The surface covered by the binder comprised strands from both ends of the target chain, together with a neighboring loop that ran into a short stretch of helix. It offered a mixture of nonpolar side chains, charged residues and exposed backbone. The target was an ACT domain-containing protein from Eubacteriales, possibly one domain of a larger protein, and the binder was an 87-residue helical minibinder. All structures and binding outcomes described here were calculated, not measured.

Target sequence: MTKKCISLKLLPEIYGVVRLDPHVSIPEWATKDGFYSITKTSDELSIVCLQHQIPPTVVCEKDWQILKVLGPLDFSLVGILASLSTPLALNGISIFAISTYDTDYILVKHKDVSAAIKTLSNEGYTFIH

Starting binder sequence: SKEERYQELEQEFAEKKYELSERLKKKGKGQKARPYLRAIQKYMYEGTKEGLRKAKKEVRKMKKEFPEEKKLLDELERLLDEMEKLL

Computed backbone of the complex, before any changes:
Amino acid sequence: MTKKCISLKLLPEIYGVVRLDPHVSIPEWATKDGFYSITKTSDELSIVCLQHQIPPTVVCEKDWQILKVLGPLDFSLVGILASLSTPLALNGISIFAISTYDTDYILVKHKDVSAAIKTLSNEGYTFIH
Amino acid sequence: SKEERYQELEQEFAEKKYELSERLKKKGKGQKARPYLRAIQKYMYEGTKEGLRKAKKEVRKMKKEFPEEKKLLDELERLLDEMEKLL
């Protein structure tokens, strides 16, 4: 069955995922350009940003690309993230997910991008461009 | 098959809706377009003839609000009409 008119777009850039101590100020490089996501908890400062902006001395999980769910999505829509992540998990594809007010961003390793697109396309999701 | 044709129409609709969104953002009208685009997505997600009819109603409202995008909005409405016929 076709997944109900959910579209995605592969963003072209490479992203890194960084963990910093929760008490550290947000580094200037984290918000310099492009997409970024910053989450602070009592346990960590978690940063996603363009990989090339991250200093080489900073340890990071490298080589992520973003599958952006095209929004805006209404809050009443049920199970969108689960329906995307479940088939990826069943095919052995690790993800890092970021939800915003309007939509979801699914990070996959660059090496897994082709498999992720194939998996989601087979589930009936539409990819543009 | 009907399913293959429906998927082709969904692909074309998605591409044109994305183009519409980008054009309106470039014109500084992205915030004004947001509620319409959200409603269209919501109604199409229902996967029913009635959902497609509600989405068409939103596209028609957009024609009044964004007359400069009439051609692209006409195409979106046509695609919704064709999709509805296949359900």

Each mutant was made from, and compared with, the current lead, initially the starting design. The first carried Y18→Q in helix 1, where the tyrosine had rested against target K9, L70 and I128. Predicted binding was weaker. Glutamine kept only the contact with I128, which suggested that a broad aromatic ring was better able to span this patch.

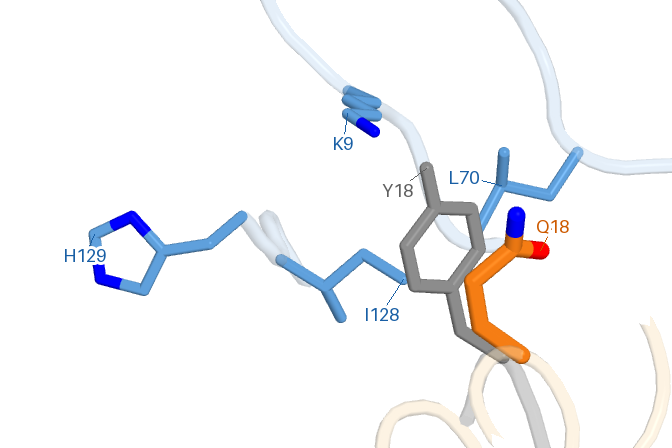
Y18→Q beside target K9, L70 and I128, with the old side chain in gray, the new one in orange and target residues in blue. Only one of the repeated predictions is pictured each time, with dashes for its possible hydrogen bonds; only those that persist from model to model count as bonds in the text.

In helix 2, Y45→F removed the hydroxyl from a tyrosine that lay among target K4, I6, L77 and I80 and hydrogen-bonded to the backbone of V78. The calculation showed no clear preference, and tyrosine was retained. Phenylalanine lost the hydrogen bond and the K4 contact but still met I6, L77 and I80, so nonpolar packing appeared to be the main contribution.

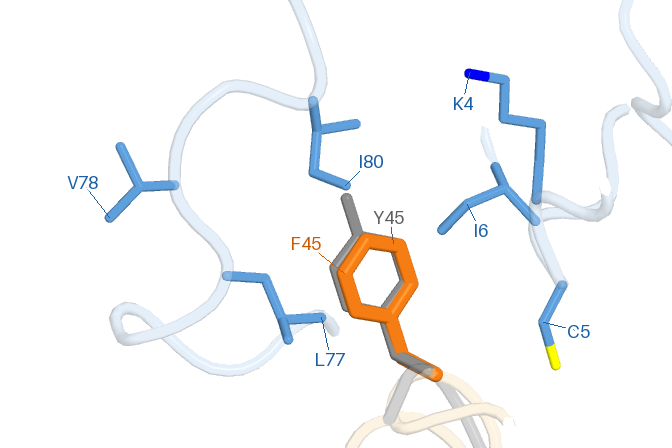
Y45→F among target K4, I6, L77, V78 and I80.

The mutant Q7→V/Y18→L altered a glutamine with no steady target partner and the tyrosine covering target K9, L70 and I128. It was expected to reduce affinity. V7 only grazed target M1 and T126, while L18 reached just I128. Reduced coverage at position 18 was a plausible cause, although the two changes were not separated here.

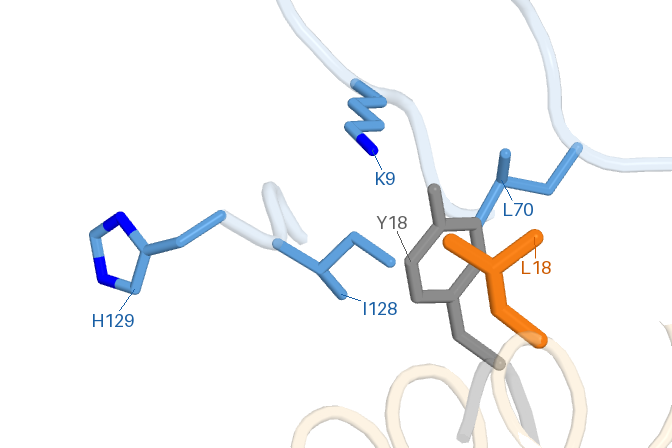
Y18→L beside target K9, L70 and I128.

M44→H replaced a helix 2 methionine that leaned on target C5. Predicted binding was about the same, and the change was not adopted. Histidine also lay against C5, as binder Y45 now did, apparently making it an adequate substitute with no net advantage.

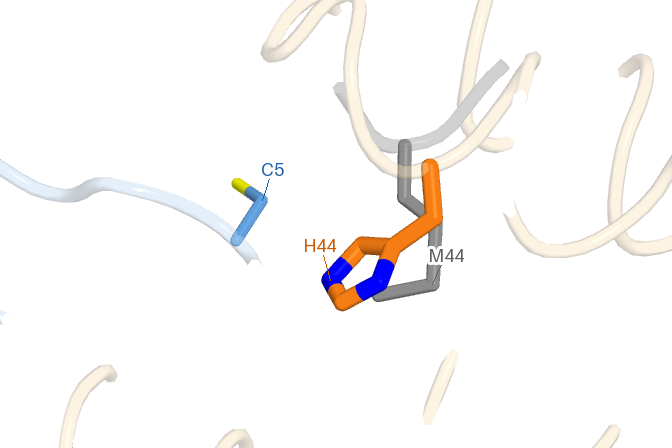
M44→H next to target C5.

R34→V/M44→V changed the same methionine at target C5 along with a helix 2 arginine that formed a salt bridge with target D102. The calculation disfavored the pair. V34 settled against target P72, V44 made only slight contact with C5, and binder R38 took over the bridge to D102. Either the rearranged charge pairing or the looser packing could have been responsible.

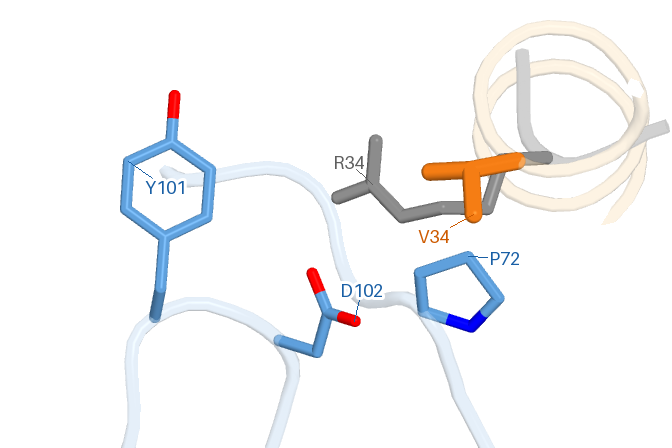
R34→V near target P72, Y101 and D102.

In E10→K/L52→Y, the original glutamate in helix 1 had only brushed target K3 and C5, and the leucine in helix 3 had no lasting target contact. This mutant was expected to enhance affinity and became the current lead. K10 hydrogen-bonded to the backbone of target K4 and G124, Y52 lightly touched C5, and binder R34 gained packing against target P72. A lysine amine suits exposed carbonyls, and it may have tied the two ends of the target chain to the binder, but neither change was tested alone.

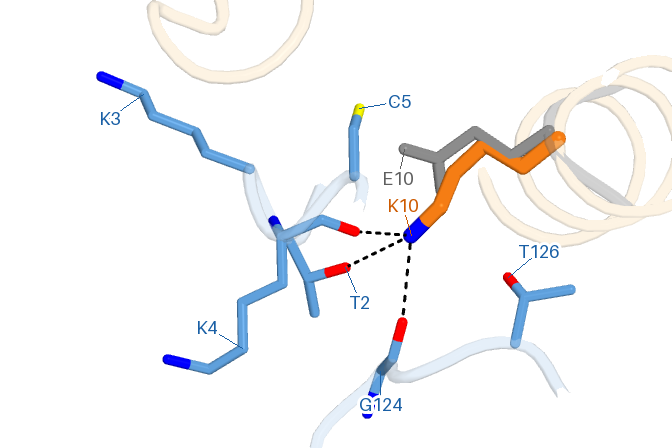
E10→K among target K3, K4, C5 and G124.

M44→V was then made by itself, again replacing the methionine that rested on target C5. Predicted binding was stronger, and the valine was carried forward. V44 packed against C5 and formed a backbone-to-backbone hydrogen bond with it. Binder Y6 now lay against target K3 and bonded to its backbone, and binder Q7 bonded to the backbone of T2, although binder Q41 lost contact with target L73. The shorter side chain probably let the target's N-terminus draw closer. The result also cast suspicion on R34→V in the earlier pair, though the background had since changed.

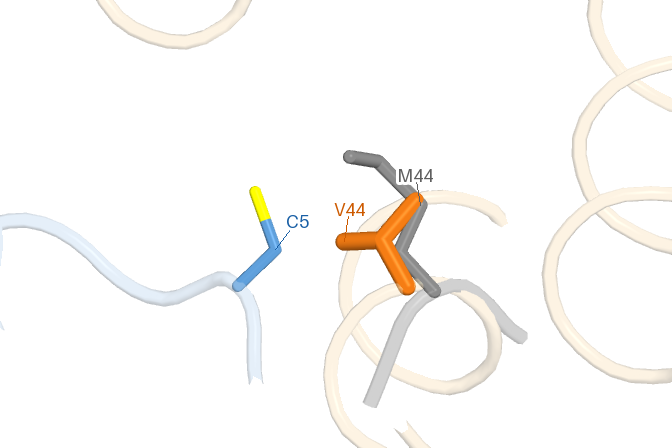
M44→V next to target C5.

E15→Y/G47→E enlarged two marginal residues, a helix 1 glutamate that skimmed target I128 and a loop glycine that skimmed K3 and K4. Together the changes were expected to hurt binding. Y15 packed against I128, E47 met target K3, K4 and C5 and bonded to the backbone of the latter two, and binder Y45 gained bonds to the backbone of target C5 and V78. However, binder Y6 and Q7 lost their hold on target K3 and T2, which may have outweighed these gains.

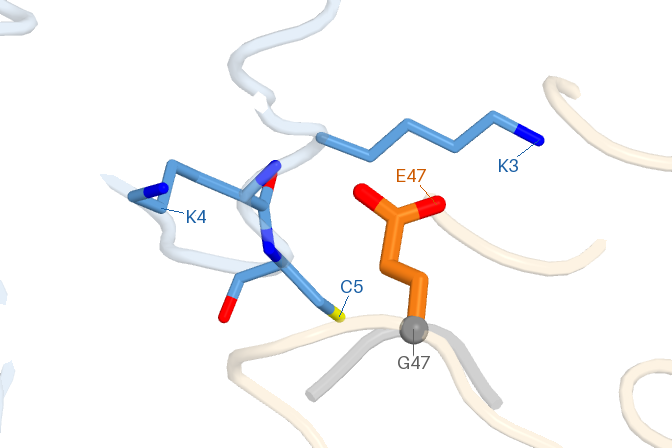
G47→E beside target K3, K4 and C5.

The single mutant G47→E isolated the change at the glycine bordering target K3 and K4. It too was disfavored by the calculation. E47 again bonded to the backbone of K4 and C5, and binder E46 formed a salt bridge with K4, but the same Y6 and Q7 contacts disappeared. Glutamate seemed to pull the target's N-terminal segment away from helix 1, and losing glycine's flexibility may also have strained the binder loop.

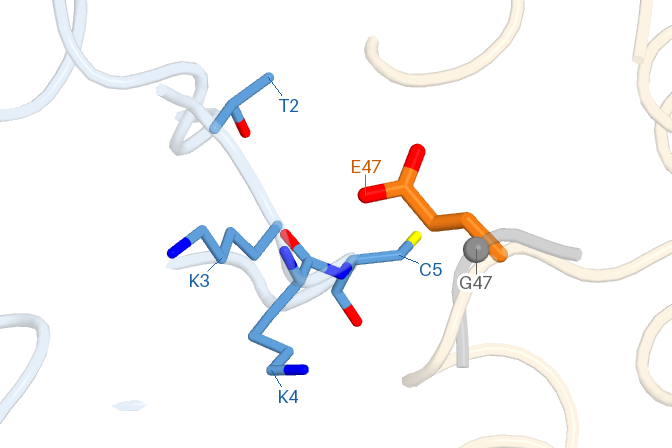
G47→E with target T2, K3, K4 and C5.

L37→R introduced a charge in helix 2 where leucine had sat against target P72. The change was expected to reduce affinity. Arginine still touched P72 and added a hydrogen bond to the backbone of target G71, so the contacts alone did not explain the result. The cost of partly burying a charge was one possibility.

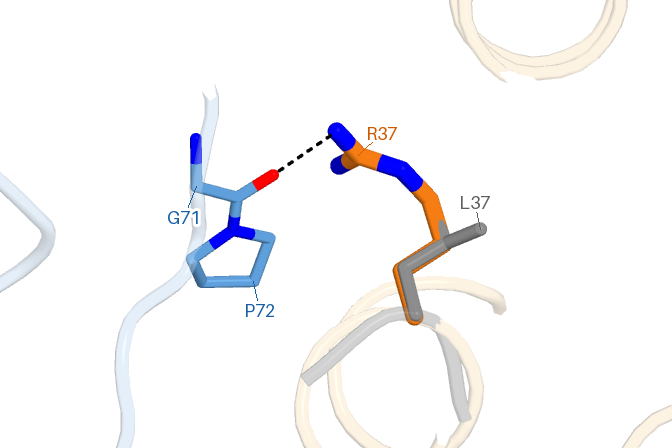
L37→R beside target G71 and P72.

V44→I/Y45→F altered adjacent residues, the valine packed and backbone-bonded to target C5 and the tyrosine lying on K4, I6 and I80. Predicted binding weakened. I44 still touched C5, but the backbone bond passed to F45, which also reached target L77, and binder Y6 and Q7 again released target K3 and T2. Since Y45→F had been neutral in the starting design, the extra bulk of isoleucine was the likelier cause, though this remained untested.

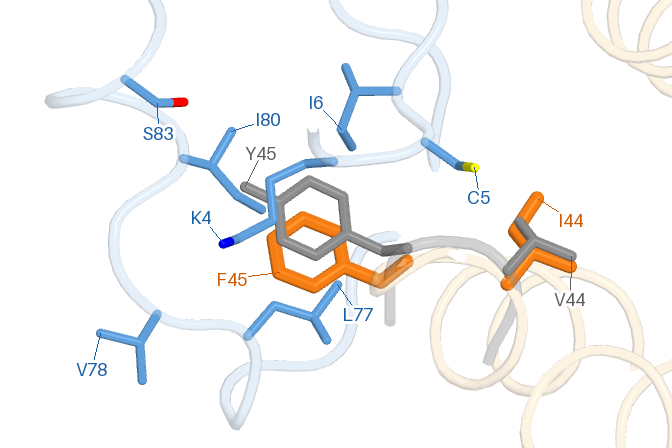
V44→I/Y45→F among target K4, C5, I6, L77 and I80.

At the binder's C-terminus, L87→Q replaced a leucine that lay against target K3. The calculation favored this mutant, which became the current lead. Q87 hydrogen-bonded to K3, and binder E3 and Q7 came to rest on target M1. Q7 gave up its bond to target T2, and the backbone bond with target C5 moved from binder V44 to Y45. A polar amide was plausibly a better partner than leucine for a lysine at the edge of the interface.

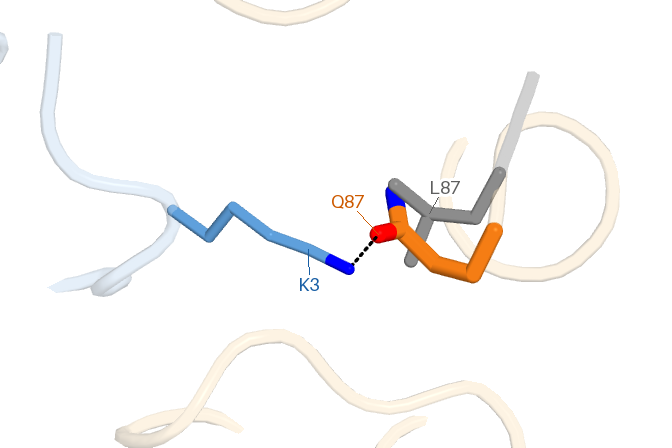
L87→Q next to target K3.

Y45→S removed the ring from a residue that now contacted target K4, I6, L77 and I80 and paired with the backbone of C5. Predicted binding was far weaker. Serine scarcely reached target K3, I6 and L77, the backbone bond vanished, and binder Y6 and Q7 lost target K3 and M1. Vacating the nonpolar patch apparently loosened the neighboring N-terminal contacts as well.

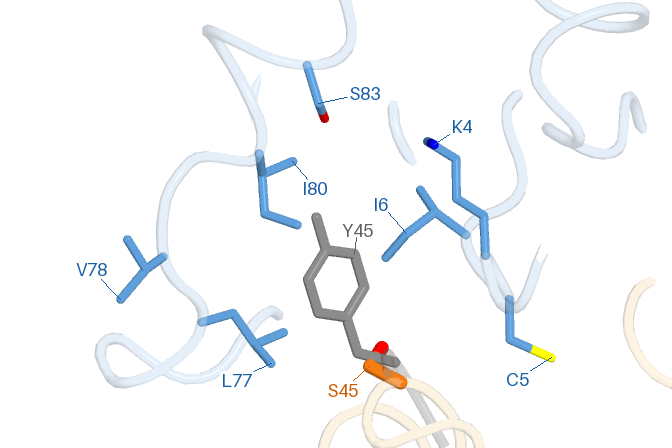
Y45→S among target K4, C5, I6, L77 and I80.

Y45→T put a small branched side chain in place of the same tyrosine, with its contacts to target K4, C5, I6, L77 and I80. This was expected to hurt, though less severely than serine. Threonine kept I6 and L77 but lost the others, and binder E46 lost its salt bridge to K4. Its methyl group probably recovered part of the packing that an aromatic ring supplied.

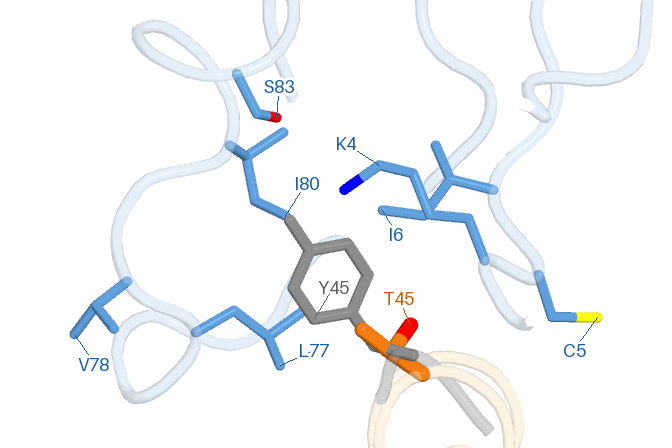
Y45→T among target K4, C5, I6, L77 and I80.

L37→M returned to the leucine on target P72. Expected affinity was essentially unchanged, and leucine stayed. Methionine made the same contact, which, taken with the arginine result, suggested that nonpolar character mattered more here than exact shape.

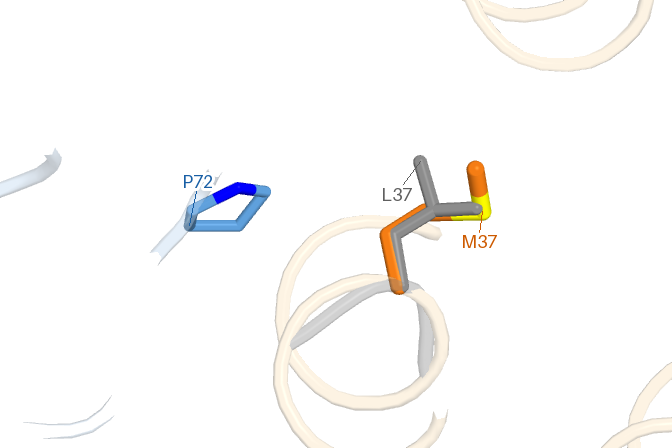
L37→M next to target P72.

Q7→R lengthened the helix 1 residue that rested on target M1. The calculation neither favored nor disfavored it, so the current lead stood. Arginine kept M1 and bonded to the backbone of target S121, while binder A14 met target T126. At this peripheral site, the new bond may only have repaid the cost of ordering a flexible side chain.

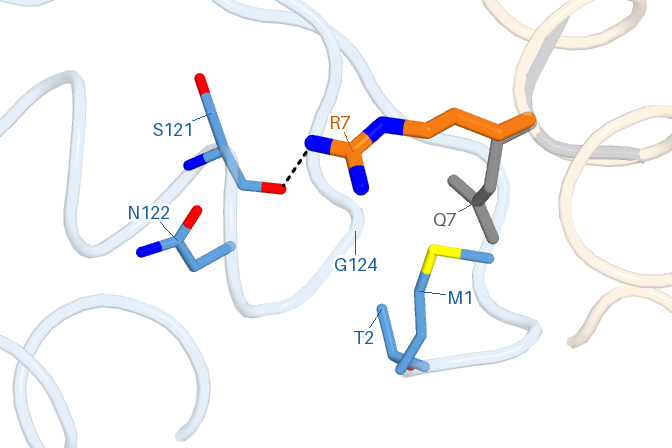
Q7→R near target M1, T2 and S121.

Y6→M/Q41→Y replaced a tyrosine that packed against target K3 and bonded to its backbone, and a glutamine that bonded to the backbone of target C5. The pair was expected to reduce affinity sharply. M6 had no steady target contact, and Y41 lay against target G71, L73 and L77 instead of bonding to C5. Despite some gains elsewhere, binder E3 and Q7 lost target M1, and binder K10 lost a bond to the backbone of T2. The new packing seemed a poor exchange for the hold on the target's N-terminal segment, although neither change could be blamed individually.

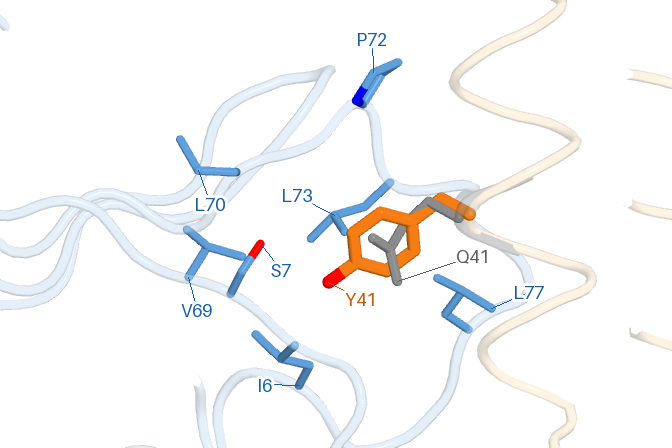
Q41→Y near target I6, P72, L73 and L77.

Y18→L, now made alone, replaced the tyrosine lying across target K9 and I128. The calculation strongly disfavored it. Leucine retained only I128, and more distant interactions also lapsed: those of binder Y45 with the target C5 backbone, binder E46 with K4, and binder Q87 with K3. As both glutamine and leucine had fallen short, the reach and flat face of the ring probably mattered more than hydrophobicity alone.

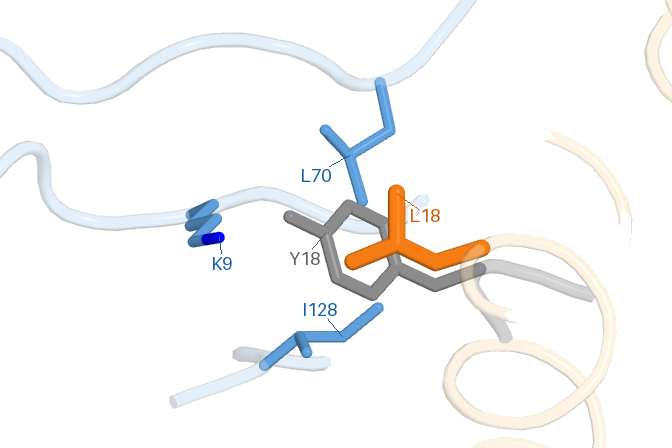
Y18→L with target K9, L70 and I128.

The best design overall carried E10→K/M44→V/L52→Y/L87→Q. Its predicted binding was far stronger than that of the starting design, and its interface was modelled with confidence.

Final binder sequence: SKEERYQELKQEFAEKKYELSERLKKKGKGQKARPYLRAIQKYVYEGTKEGYRKAKKEVRKMKKEFPEEKKLLDELERLLDEMEKLQ

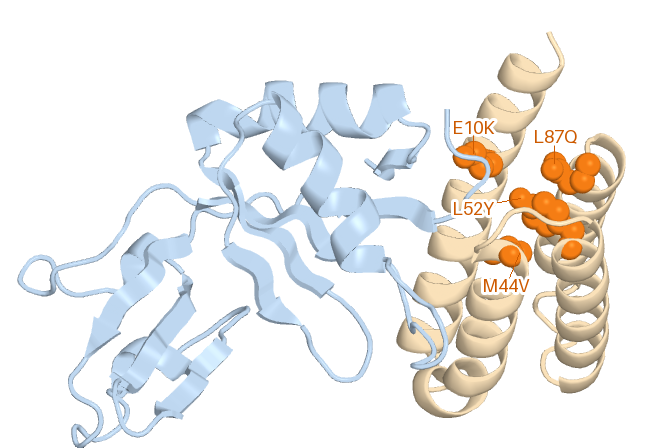
The whole final complex, with the target in pale blue, the binder in pale orange and side chains that differ from the start as orange spheres.

Overall, the predictions favored a binder with two aromatic anchors: position 45 on target I6, L77 and I80, and position 18 across target K9 and I128. They also favored holding the target's N-terminal segment by hydrogen bonds, to its backbone from binder Y6, K10 and Q41 and to K3 from a polar residue at 87, although positions 6, 10 and 41 were changed only alongside others. A compact valine was preferred at 44, beside target C5, and either leucine or methionine suited position 37, against target P72. Arginine at 34, paired with target D102, appeared worth keeping on less direct evidence.

The calculation disfavored smaller, nonaromatic side chains at either anchor, arginine at 37 and glutamate in place of the loop glycine at 47. Every mutant that broke the established contact between binder Y6 and target K3 was predicted to bind more weakly, even when it gained contacts elsewhere.